# Nanobody variants against a TubC N-terminal docking domain-containing protein

The target was a TubC N-terminal docking domain-containing protein from unclassified Autographiviridae.

Target sequence: MITQKDLFARVQALGLTIRKTEGGDYRIAYPFPPGGPLPMRHALKIKERIEAMAAYTDDRDDAYGTAIHMSKPAAVAAAHKALLAAG

Starting nanobody, numbered sequentially: QVQLQESGGGLVQAGGSLRLSCAASGSISGITQYGWYRQAPGKEREFVAAISRRGSTSYADSVKGRFTISRDNAKNTVYLQMNSLKPEDTAVYYCAVRLRNLPFLSYWGQGTQVTVSS

All structures and binding effects were computational predictions, not experimental measurements.

## R98Y, L102P and F104I

This CDR3 variant, built from the starting design, was predicted to be a much weaker binder. Originally, binder R98 engaged target A55, Y56, D62 and T66, L102 grazed target T66, and F104 lay against target M53. The variant could not be placed reliably, and no single mutation could be blamed.

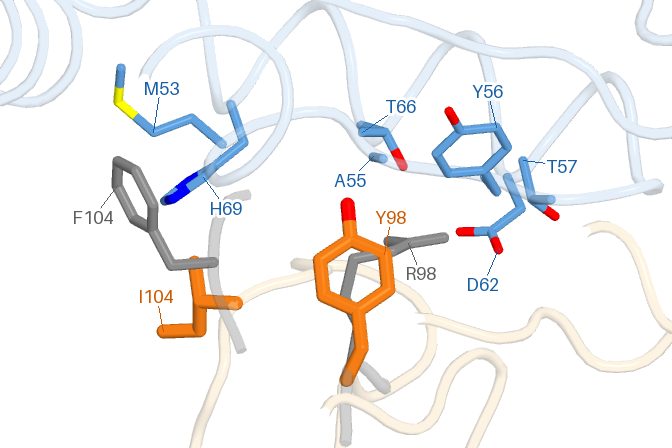
R98Y and F104I near target M53, Y56 and D62, with old side chains gray, new ones orange and target residues blue. The close-ups each come from a single predicted structure, whose polar contacts are dashed; only those that persist from model to model count as bonds in the text.

## R54K, R100Y and F104L

In the predictions, this variant looked neither better nor worse than the baseline. In CDR2, K54 still touched target D58 but lost arginine's salt bridge to it and its contacts with target G23, G24 and D25. Binder Y100 traded a salt bridge to target D59 for packing, and L104 left target M53. These interactions appeared dispensable or compensated.

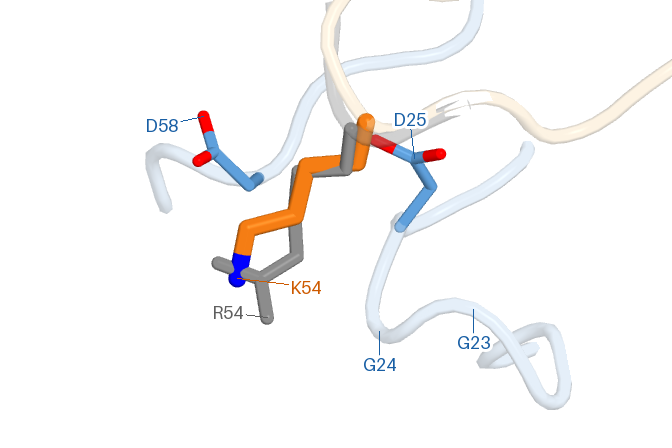
R54K beside target G23, G24, D25 and D58.

## T32R

With T32R in CDR1, the binder's predicted hold tightened, and this became the baseline. Like threonine, arginine only brushed target Y56, T57 and D62, although binder L102 gained contact with target H69. A positive charge near the acidic D62 may have helped, but the local contacts did not explain the gain.

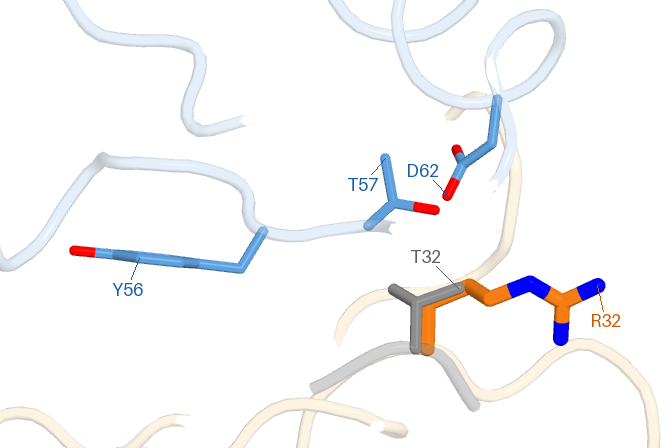
T32R beside target Y56, T57 and D62.

## R32L

Introducing R32L sharply lowered predicted affinity. Leucine made the same glancing contacts as arginine, while binder L102 lost target H69. A nonpolar side chain may be poorly suited to the polar surroundings of target T57 and D62.

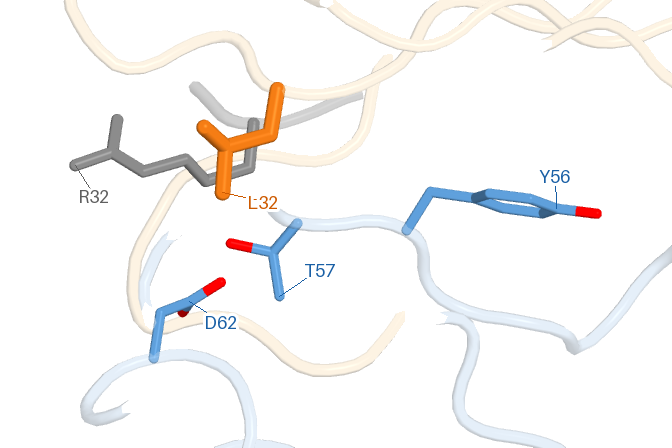
R32L beside target Y56, T57 and D62.

## N101Y

As a result of N101Y in CDR3, predicted affinity fell. Tyrosine kept the backbone hydrogen bonds to target D62 and T66, added one to H69, and lay against target D61, D62 and G65. Binder L102, however, lost target H69, so the bulky ring may have shifted the loop.

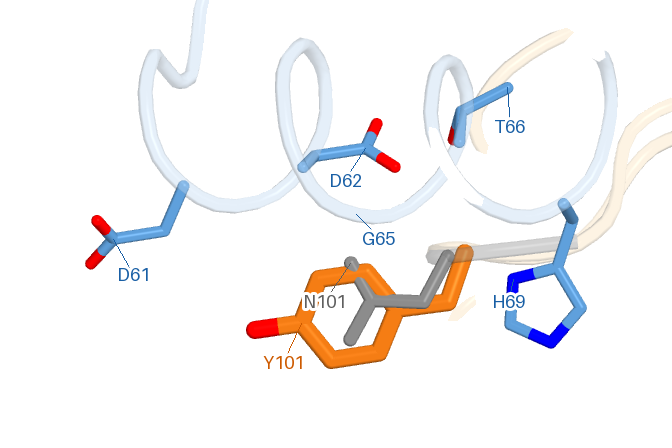
N101Y beside target D61, D62, G65, T66 and H69.

## S52L, S58L and F104S

Built from the T32R baseline, this variant was predicted to bind far more weakly. In CDR2, L52 replaced a hydrogen bond to target D25 with packing against D25 and Y56, and L58 moved from target E51 to Y56. Binder S104 only skimmed target M53, and framework Y37 lost its bond to the target A52 backbone. Leaving an aspartate without its hydroxyl partner was one plausible cost among several.

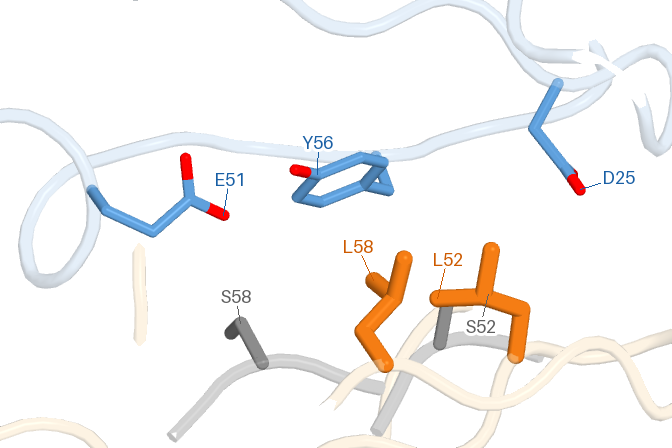
S52L and S58L beside target D25, E51 and Y56.

## S56T

The S56T variant looked like a better binder in the predictions and became the baseline. In CDR2, threonine preserved serine's hydrogen bond to target D25 and added contact with target Y56. Its extra methyl group probably supplied packing without sacrificing the hydroxyl.

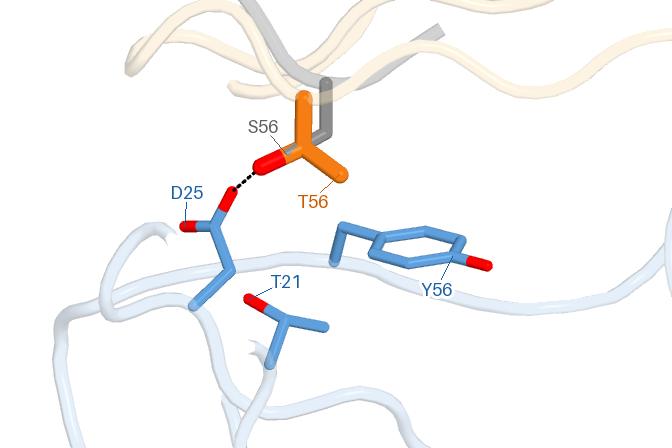
S56T beside target T21, D25 and Y56.

## R32E, S58G and F104W

With these mutations present, the predicted hold stayed about the same. Binder E32 brought a like charge against target D62, and G58 gave up a hydrogen bond to target E51. Binder W104 rested on target M53 and bonded to the A54 backbone, possibly offsetting those costs. The baseline was retained.

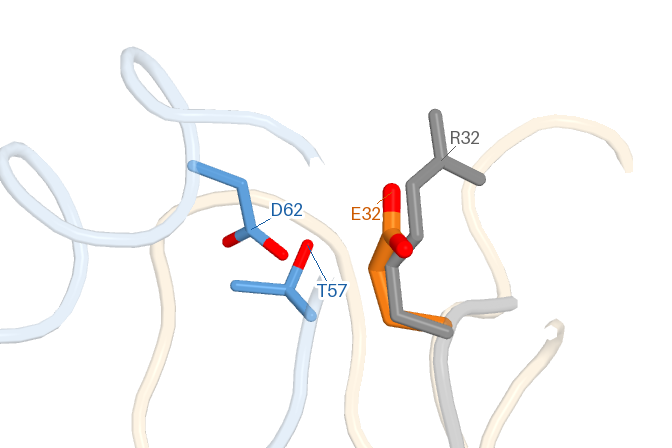
R32E beside target T57 and D62.

## R98N

Introducing R98N greatly reduced predicted affinity. Arginine had lain against target A55, hydrogen-bonded to the Y56 backbone and T66, and formed a salt bridge with D62. Asparagine, apparently too short, merely grazed target A54. Binder R32 picked up a salt bridge to target D62, but this did not compensate.

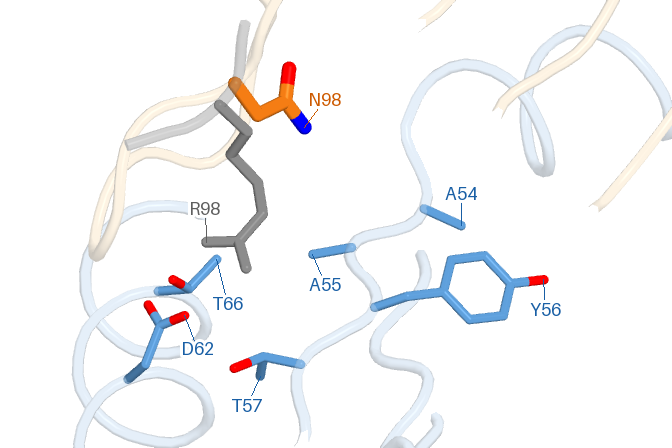
R98N beside target A54, A55, Y56, D62 and T66.

## L102R, P103A and L105F

These CDR3 mutations brought a gain in predicted affinity, and all were carried forward. Binder R102 kept contact with target H69, while A103 added a backbone hydrogen bond to H69 and contact with M70. Binder F105 just reached target A52, and the salt bridge to target D62 passed from binder R98 to R32. Replacing proline frees a backbone NH, which may have helped, but no mutation was tested alone.

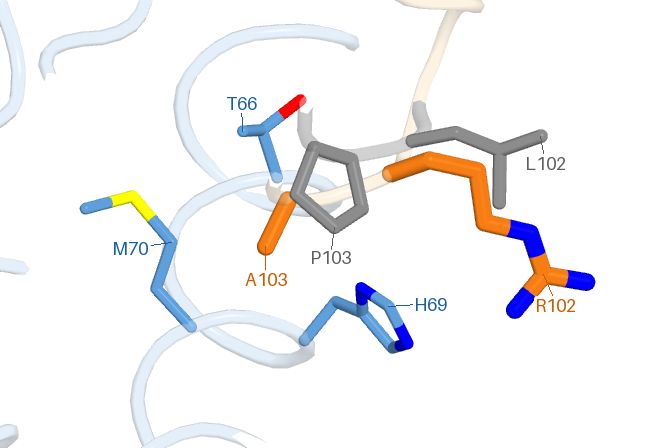
P103A and L102R beside target T66, H69 and M70.

## R32H, R54K and F104E

Built from the new baseline, this variant was a far weaker binder by prediction. Binder H32 exchanged the salt bridge to target D62 for hydrogen bonds to T57 and D62, and K54 touched only target D58. Binder E104 abandoned the patch of target Y30, M53 and A75 that phenylalanine had covered. Since R54K had appeared in a tolerated variant, charge at this largely nonpolar patch was a likelier cause, though not an isolated one.

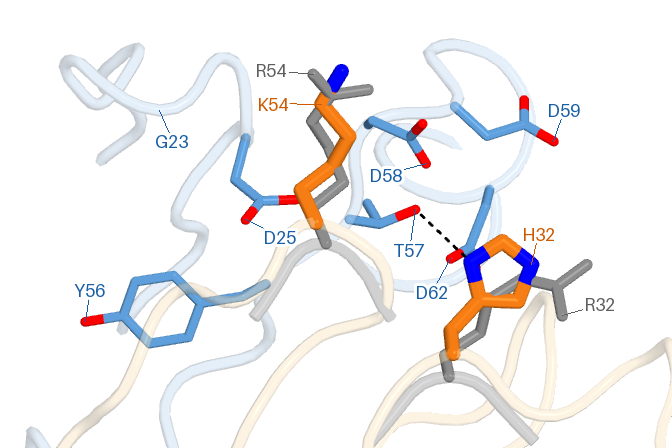
R54K and R32H near target G23, D25, T57, D58 and D62.

## R32K

The R32K variant looked equivalent to the baseline in predicted binding and was not adopted. Lysine stayed against target D62 without the salt bridge, suggesting that this bridge contributed little.

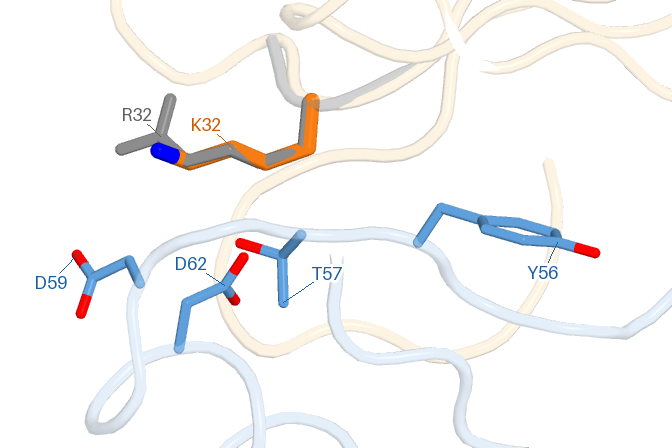
R32K beside target Y56, T57, D59 and D62.

## R32Y, T56I and R98N

With these mutations, the predicted hold loosened drastically. No dependable model of the complex emerged. The variant lacked the side chains through which binder R32, T56 and R98 had engaged target D62, D25 and Y56, respectively. R98N had already been very damaging alone and may have sufficed here.

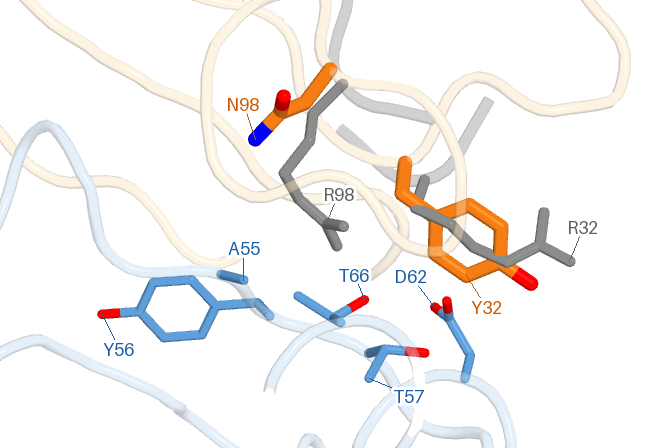
R32Y and R98N near target A55, Y56, D62 and T66.

## R32T

Introducing R32T left predicted affinity essentially unchanged, and the baseline stood. Threonine lost the salt bridge and only brushed target Y56 and D62, while binder R102 lost target H69. Arginine's earlier advantage therefore seemed to depend on the rest of the binder.

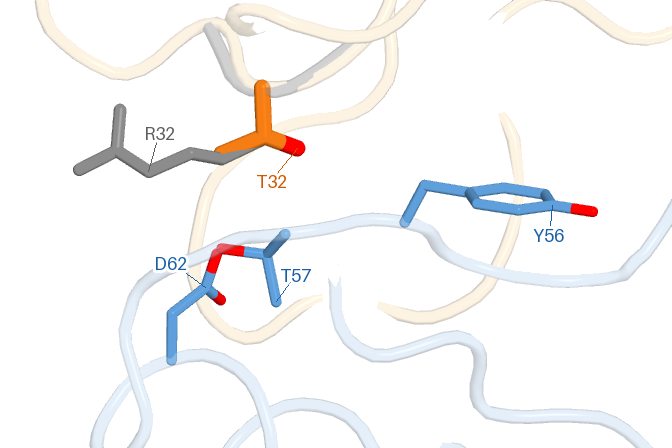
R32T beside target Y56, T57 and D62.

## R54S

With R54S, predicted affinity was neither gained nor lost, and arginine was retained. Serine replaced the contacts with target G23, G24 and D25 and the salt bridge to D58 with a hydrogen bond to D25. A small polar side chain apparently sufficed.

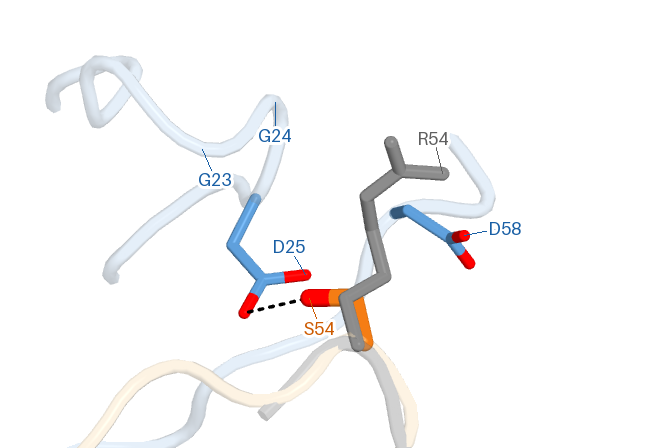
R54S beside target G23, G24, D25 and D58.

## R98F

The R98F variant, built from the same baseline, was predicted to bind much more weakly. Phenylalanine lost target A55 and the bond to the Y56 backbone, only skimming A52. Binder R32 moved from target D62 toward those vacated residues. Bulk evidently could not replace arginine's reach and hydrogen bonding.

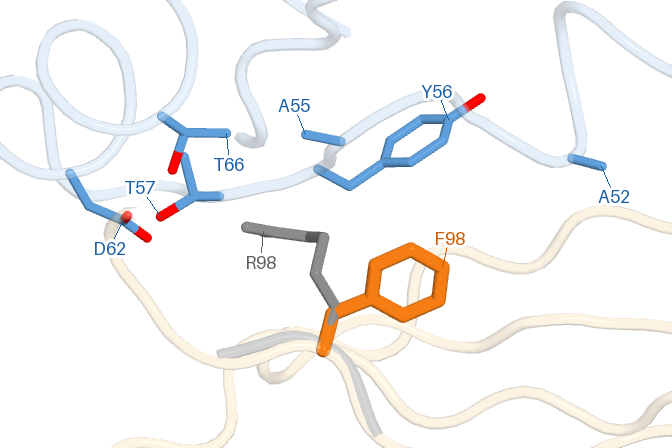
R98F beside target A52, A55, Y56 and D62.

## T56V, S58K and R98K

This variant looked far worse than the baseline in the predictions. Binder V56 lost the hydrogen bond to target D25, while K58 gained a salt bridge to target E51. Binder K98 bonded to the backbone of target M53 and A54 instead of Y56, and binder Q33 also lost its bond to Y56. Positive charge alone may not have been enough at position 98, although the other mutations confounded this reading.

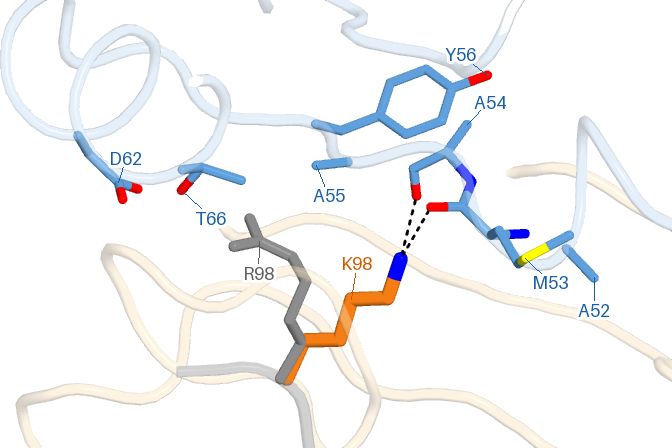
R98K beside target M53, A54, A55 and Y56.

## F104D

With F104D present, the predicted hold loosened greatly. Aspartate made no lasting contact where phenylalanine had covered target Y30, M53 and A75, and binder R98 lost its bond to the target Y56 backbone. Because leucine had been tolerated in combination despite also losing contact, the carboxylate itself probably suited this patch poorly.

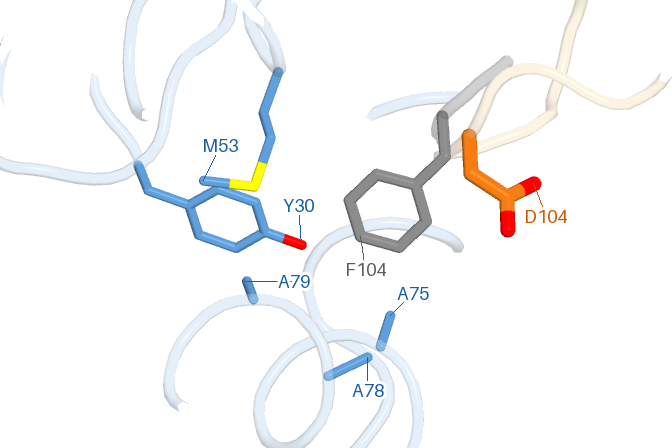
F104D beside target Y30, M53, A75, A78 and A79.

## Final design and target preferences

The best design carried T32R, S56T, L102R, P103A and L105F. It was predicted to bind far better than the starting nanobody, with a confidently modelled interface.

Final sequence: QVQLQESGGGLVQAGGSLRLSCAASGSISGIRQYGWYRQAPGKEREFVAAISRRGTTSYADSVKGRFTISRDNAKNTVYLQMNSLKPEDTAVYYCAVRLRNRAFFSYWGQGTQVTVSS

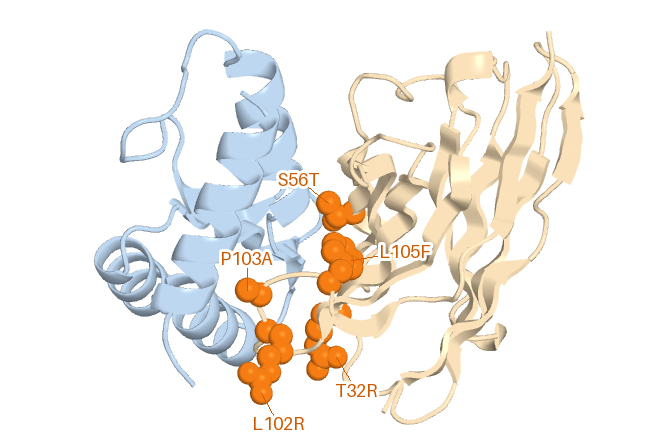
The final complex, with the target pale blue, the binder pale orange and side chains differing from the start as orange spheres.

The predictions favored arginine at binder position 98, lying against target A55 and bonding to the Y56 backbone alongside binder Q33. Every variant replacing it fared much worse. They also favored a large nonpolar side chain at binder 104, facing target Y30, M53 and A75, and small hydroxyl side chains at binder 52 and 56 for target D25, with threonine at 56 also reaching target Y56. Binder N101 and the combination of R102, A103 and F105 suited the CDR3 loop along the target helix bearing D62, T66, H69 and M70.

Binder positions 32 and 54 accepted several polar residues, and their salt bridges appeared optional. The predictions argued against leucine at binder 32, tyrosine at 101, acidic residues at 104 and, less certainly, nonpolar replacements for the hydroxyls facing target D25.